The target is a recombinase domain-containing protein from Oceanospirillales, and the sequence used here may be just one domain of it. The binding site lies mostly on helices and mixes charged side chains with aromatic rings.

Target sequence: MKSGIKVSIRKKGESSSEISPEMKQRIDEAVHFVHGLRKKGDNVKQMMEKLNEHDHKHPDGNDWTYDSLHDFIAEHHL

The starting design is a 67-residue helical minibinder: SIRELINTLNNIIETLYSIRYPIRKLREKLGGIDPEAARKLERIIRILSSIIRTLQRIVDILEEIAA

Predicted structure:
Amino acid sequence: MKSGIKVSIRKKGESSSEISPEMKQRIDEAVHFVHGLRKKGDNVKQMMEKLNEHDHKHPDGNDWTYDSLHDFIAEHHL
Amino acid sequence: SIRELINTLNNIIETLYSIRYPIRKLREKLGGIDPEAARKLERIIRILSSIIRTLQRIVDILEEIAA
């Protein structure tokens, strides 16, 4: 028994329905800073150092690592 | 030039991360659904990570030469 197909199609904001407002704000802020550093031509190592130096944390609350910043860039198409 | 080689390698590294990320997400989705597929994806992730690490080592050496 199962497979009750309930179609809950939302054209906008679907991703935001699973994310708390606080987390969305952290993600948006991180995207803003990473995008800005990317436009200045910094490589990922330089970006990571600047973000951590200025205490701009990853949305999960930890300092950025080379790996997490690369994954963030890939996830958000930056 | 050494600078151009370094830039090219860094672009390749970035591309490899952009490939590894969706594979990792797929592995996460399959973890409890199809463990055999998840295991194979895990092997691919490990190979990609090894390639990335090797390229980073090469970049480090090149940066020392260019310093």

Its first helix supplies most of the initial interface, meeting target Arg38 and the stretch from target Tyr66 to Glu75, while its second helix also reaches target Tyr66. All structures and binding effects described here are predicted by a model, not measured in a laboratory. Each variant is built on and compared with the best design so far, called the reference.

## Position 18

What does Ser18Asn do in the binder's first helix? The variant ranks about the same as the starting design, which stays the reference. Serine only grazes target Ala74, and the larger asparagine does no more.

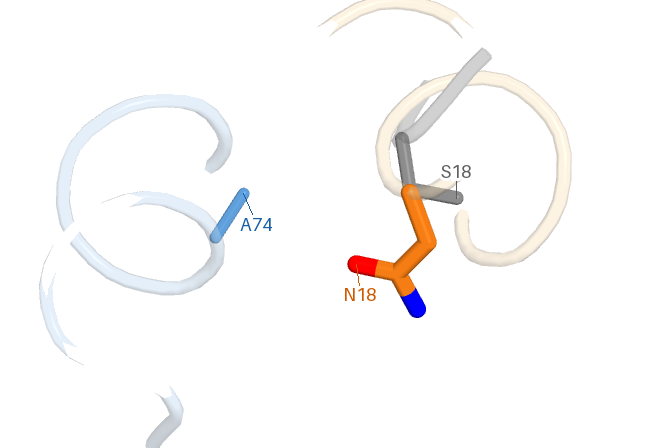
Ser18Asn beside target Ala74, with the old side chain in gray, the new one in orange and the target in blue. Each close-up shows one of several predicted models, with close polar atoms joined by dashes; the text goes by what most predictions agree on, which may be fewer bonds.

## Positions 17 and 18

How do neighboring threonines, Tyr17Thr+Ser18Thr, fare? By the model, this variant is less likely to bind. Binder Tyr17 normally rests against target Tyr66, Asp67 and His70 and hydrogen-bonds to Asp67. The variant has no reliable placement on the target, perhaps because threonine lacks the ring's reach, although the two mutations are not separated here.

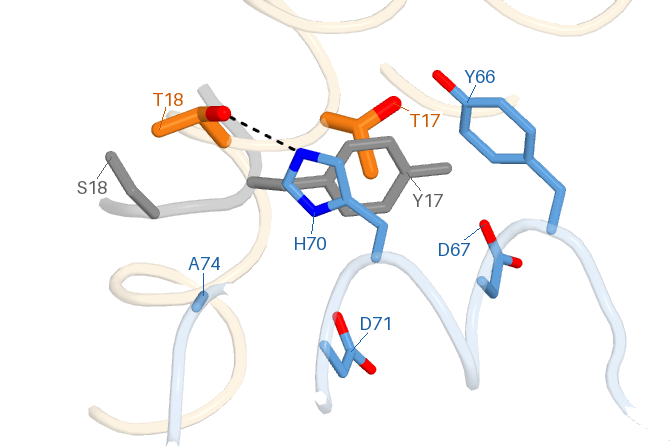
Tyr17Thr+Ser18Thr with target Tyr66, Asp67, His70, Asp71 and Ala74.

## Positions 14 and 17

What about a shorter acid and a new positive charge, Glu14Asp+Tyr17Arg? The pair ranks worse. In the reference, binder Glu14 forms a salt bridge with target Arg38 and lies against target His70. Arginine might seem a natural partner for target Asp67, but the model finds no convincing complex in which to judge either replacement.

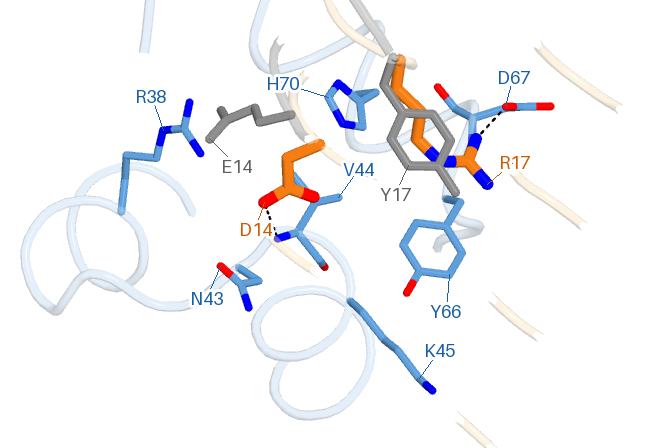
Glu14Asp+Tyr17Arg among target residues including Arg38, Tyr66, Asp67 and His70.

## Positions 10 and 56

What happens with a new ring on each helix, Asn10His+Gln56Tyr? The variant ranks far better and becomes the reference.

Binder Asn10 has no lasting contact, whereas His10 hydrogen-bonds to the target's loop residue Asn43 and nestles against it and target Lys45. On the second helix, Tyr56 keeps glutamine's packing against target Tyr66 and adds a hydrogen bond to target His70. Binder Asp60 also gains a salt bridge to target Lys45. Both rings combine a packing surface with a polar group, which plausibly suits this patch, but neither can claim the gain alone.

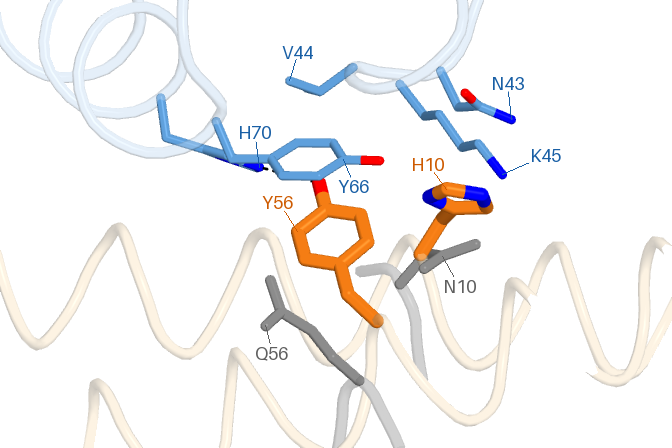
Asn10His+Gln56Tyr with target Asn43, Val44, Lys45, Tyr66 and His70.

## Positions 17 and 63

Where does Tyr17Leu+Glu63Asp land? It is far less likely to bind, by the model, and its position on the target is uncertain. Leucine cannot reproduce tyrosine's hydrogen bond to target Asp67. On the second helix, binder Glu63 packs and pairs its charge with target Lys45, which a shorter aspartate may struggle to reach. Either change could be responsible.

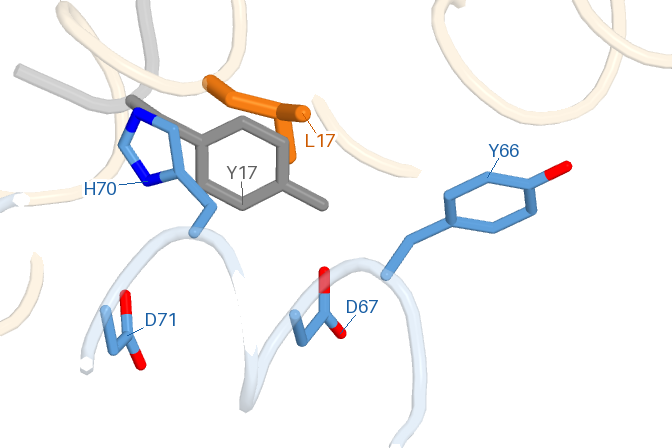
Tyr17Leu near target Tyr66, Asp67, His70 and Asp71.

## Positions 21 and 56

How does the design respond to Tyr21Asn+Tyr56Met? It ranks far worse. In the reference, binder Tyr21 lies across target Asp71, Ala74 and Glu75, while binder Tyr56 engages target Tyr66 and His70. With both rings gone, no dependable complex emerges, possibly because each helix loses a broad packing surface.

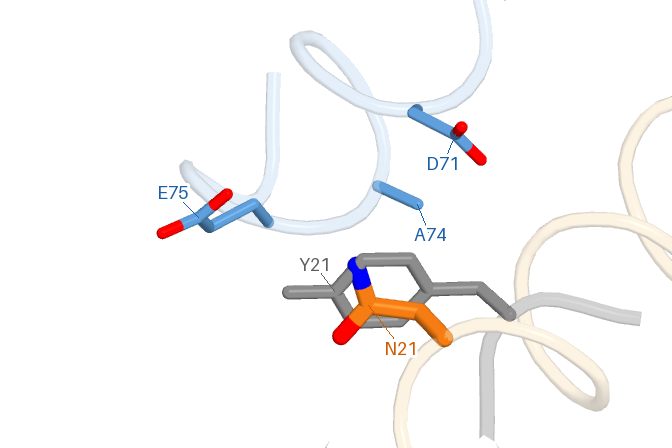
Tyr21Asn beside target Asp71, Ala74 and Glu75.

## Charges at 10 and 56

What comes of His10Asp+Tyr56Arg? The model rates binding as less likely. Binder Asp10 only brushes target Asn43 and Tyr66, giving up histidine's hydrogen bond and its packing against target Lys45. Binder Arg56 still leans on target Tyr66 but makes no hydrogen bond to target His70. New packing between binder Ile13 and target Tyr66 apparently does not compensate.

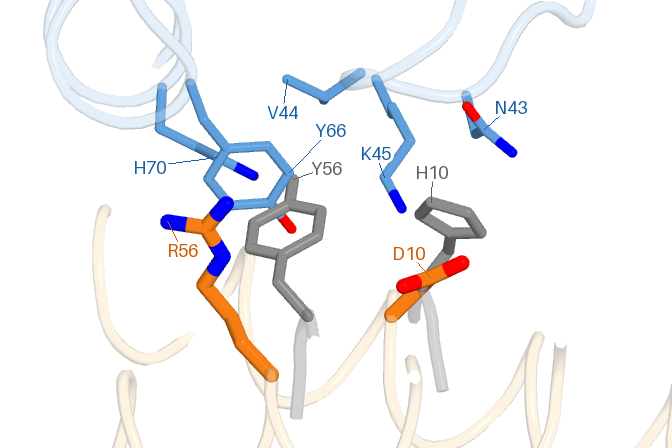
His10Asp+Tyr56Arg with target Asn43, Val44, Lys45, Tyr66 and His70.

## Lysine at 24

Does Arg24Lys, one positive side chain for another on the first helix, matter? It ranks better and is carried forward as the reference. Both residues form a salt bridge with target Asp71, so positive charge fits here, but the contacts do not explain the preference for lysine.

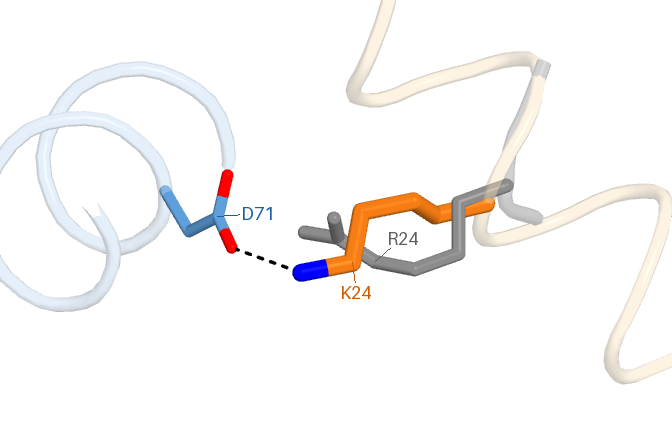
Arg24Lys next to target Asp71.

## Tryptophan at 56

What does a larger ring, Tyr56Trp, bring? Binding becomes far less likely, by the model, which can no longer place the binder with confidence. Tryptophan is bulkier and lacks tyrosine's hydroxyl, so it may be unable to sit against target Tyr66 while also hydrogen-bonding to target His70.

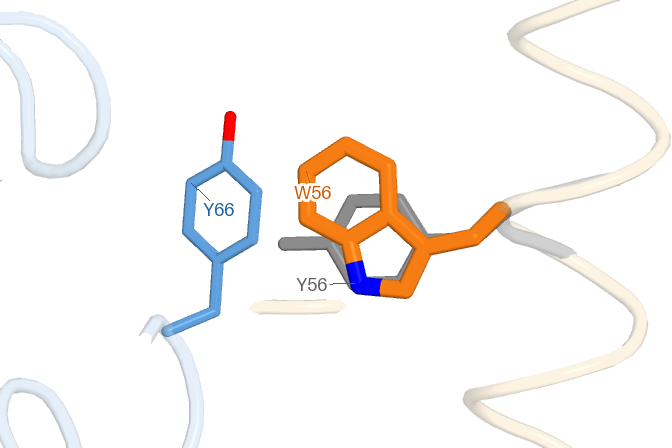
Tyr56Trp near target Tyr66, with the old binder laid onto the new pose.

## Small polar residues at 14 and 17

How does Glu14Asn+Tyr17Ser compare? This variant ranks far worse and has no trustworthy bound arrangement. Binder Glu14 pairs with target Arg38 and touches target Val44 in the reference, and neutral asparagine cannot keep that salt bridge. Serine has a hydroxyl but probably too little reach to replace tyrosine at target Asp67 and His70.

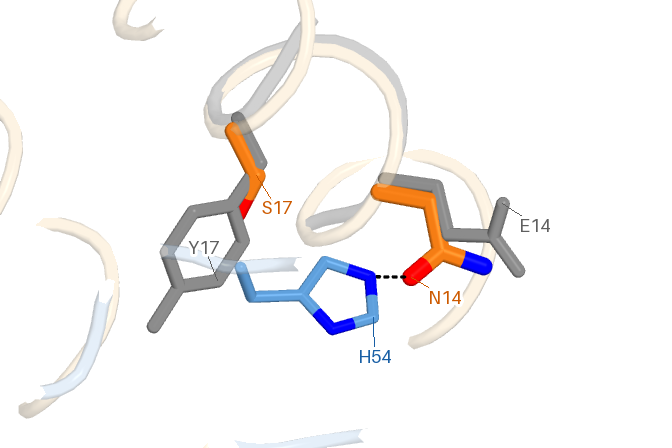
Glu14Asn+Tyr17Ser near target His54, with the old binder superimposed on the new pose.

## Positions 21 and 63

What follows from Tyr21His+Glu63Gln? The model judges it far less likely to bind and leaves the docking unresolved. Histidine offers a smaller ring to target Asp71, Ala74 and Glu75, and glutamine removes a charge that pairs with target Lys45. Both changes look modest, and their effects cannot be told apart.

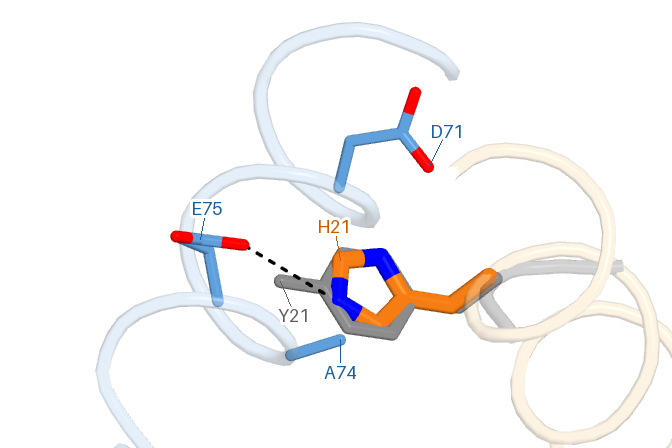
Tyr21His with target Asp71, Ala74 and Glu75, the old binder overlaid on the new pose.

## Positions 5 and 58

What is the effect of Leu5Thr+Ile58Leu, one mutation in each helix? The pair ranks better and becomes the reference. Neither position holds a steady contact with the target before or after, though binder Glu14 gains packing against target His70. A subtle adjustment of the helices is possible, but the contacts do not establish a cause or say which mutation matters.

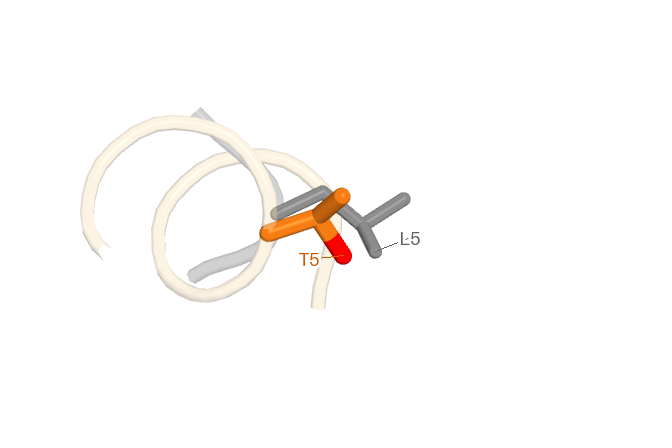
Leu5Thr, with no target residue close enough to be drawn.

## Threonine at 17

How does Tyr17Thr fare by itself? It ranks far worse, and the model settles on no clear binding mode. This time the loss belongs to position 17 alone. A short, branched side chain probably cannot cover target His70 and carry a hydroxyl out to target Asp67 as tyrosine does.

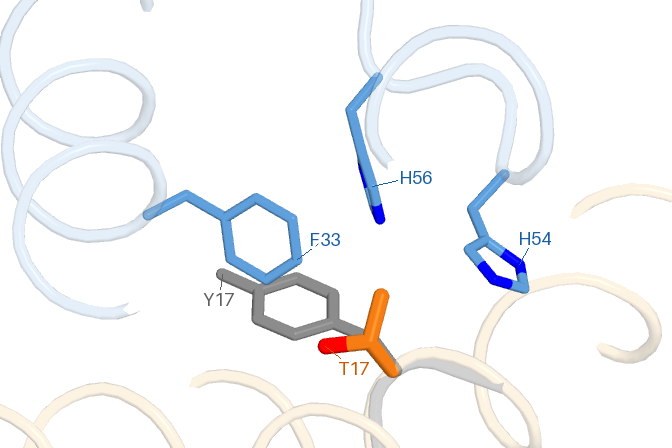
Tyr17Thr with target Phe33, His54 and His56, the old binder laid onto the new pose.

## Leucine at 17

And Tyr17Leu on its own? By the model, it is far less likely to bind, with no reliable fit to the site. Leucine offers hydrophobic bulk but neither a flat ring for target His70 nor a hydrogen-bond donor for target Asp67, suggesting that bulk is not enough.

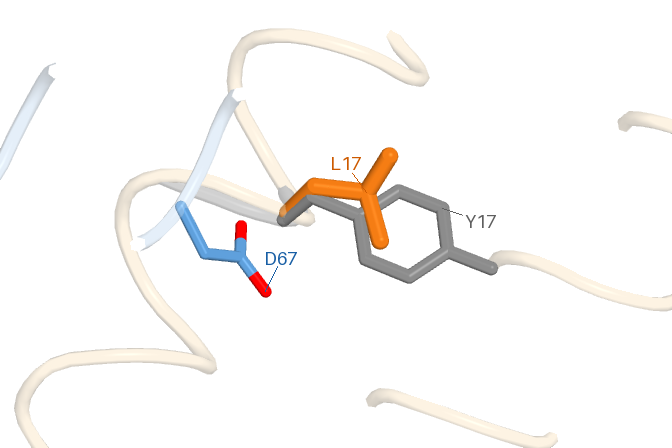
Tyr17Leu near target Asp67, with the old binder overlaid on the new pose.

## Histidine at 17

What about a different polar ring, Tyr17His? The ranking is far worse. Binder His17 still rests on target His70 but loses the packing and hydrogen bond with target Asp67. The salt bridge from binder Arg20 to target Asp71 disappears too. With the other substitutions here, this suggests that tyrosine's length, ring and hydroxyl work together.

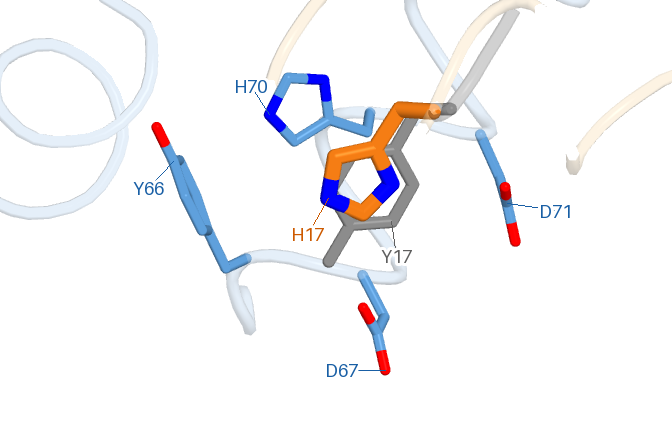
Tyr17His among target Tyr66, Asp67, His70 and Asp71.

## Methionine at 56

What does Tyr56Met do alone? It makes binding far less likely in the model. Methionine preserves packing against target Tyr66 but drops the hydrogen bond to target His70, and binder His10 loses its hold on target Asn43. Tyrosine at this position may therefore help align the neighboring helix as well as make its own contacts.

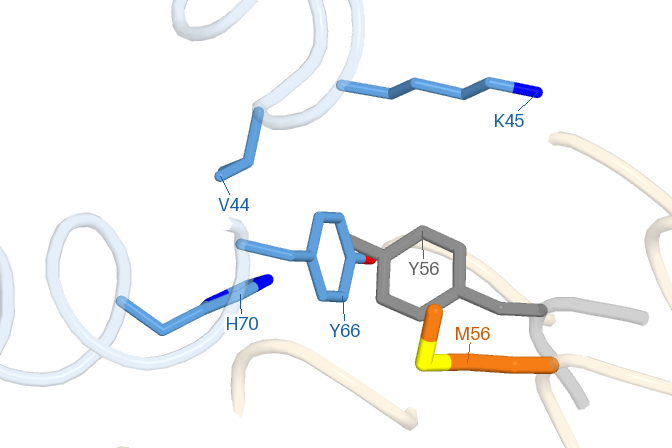
Tyr56Met with target Val44, Lys45, Tyr66 and His70.

## Positions 13 and 60

Where does Ile13Ser+Asp60Tyr rank? Far worse than the reference, and without a well-defined complex. Binder Ile13, on the first helix, only skims target His70, while binder Asp60, on the second, forms a salt bridge with target Lys45. Losing that charge could hurt, as could serine's weaker tendency to form a helix.

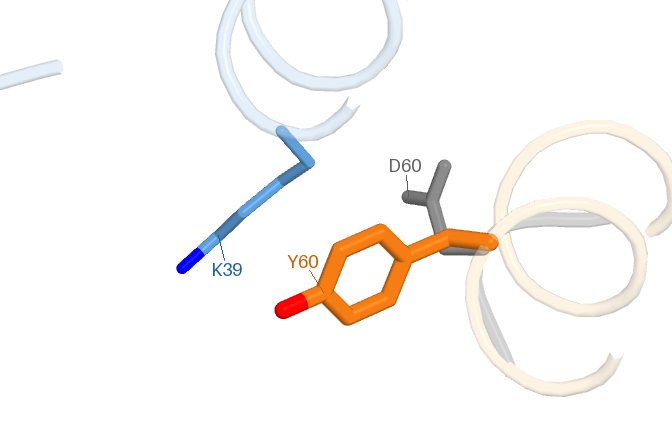
Asp60Tyr near target Lys39, with the old binder superimposed on the new pose.

## Tyrosine at 24

What happens with Lys24Tyr? The variant ranks worse. Lysine's salt bridge to target Asp71 is gone, and tyrosine finds no lasting contact in its place. Since arginine also makes that bridge, the missing positive charge is the likely reason.

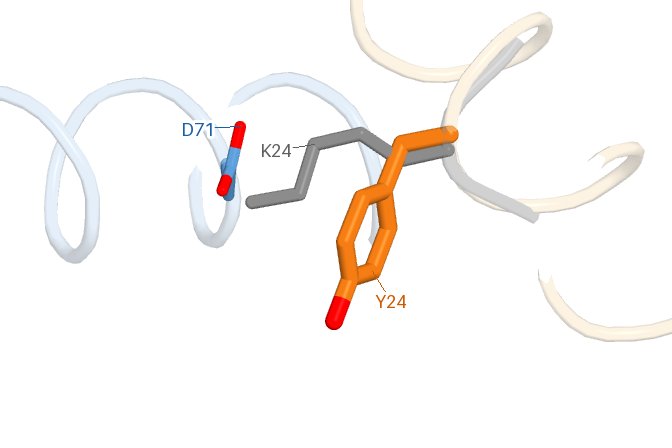
Lys24Tyr beside target Asp71.

## The resulting design

The best design overall carries Leu5Thr+Asn10His+Arg24Lys+Gln56Tyr+Ile58Leu. It ranks far better than the start, and its interface is predicted with confidence.

Final sequence: SIRETINTLHNIIETLYSIRYPIKKLREKLGGIDPEAARKLERIIRILSSIIRTLYRLVDILEEIAA

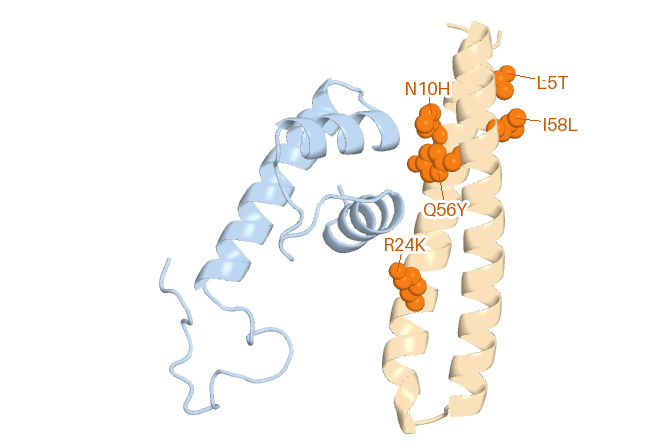
The whole final complex, with the target pale blue, the binder pale orange and side chains that differ from the start as orange spheres.

## What this target wants

The predictions most clearly favor tyrosines at binder positions 17 and 56, each combining packing with a hydrogen bond. Tyr17 serves target Asp67 and His70, and Tyr56 serves target Tyr66 and His70. They also favor binder His10 at target Asn43 and Lys45, and binder Tyr21 across target Asp71, Ala74 and Glu75, though that evidence comes only from paired mutations.

Around these rings, the favored design matches the target's charges. Binder Glu14 faces target Arg38, and binder Asp60 and Glu63 face target Lys45, although none of these acids is tested alone. Binder Arg20 pairs with target Asp67 and Asp71, and position 24 also meets target Asp71, preferably with lysine. Away from the interface, binder Thr5 and Leu58 are favored as a pair.

The predictions argue against shrinking the interface tyrosines or shortening or neutralizing the paired acids, and against removing the positive charge at 24. Even another aromatic ring is no safe substitute: histidine at 17 and tryptophan at 56 both make predicted binding far less likely.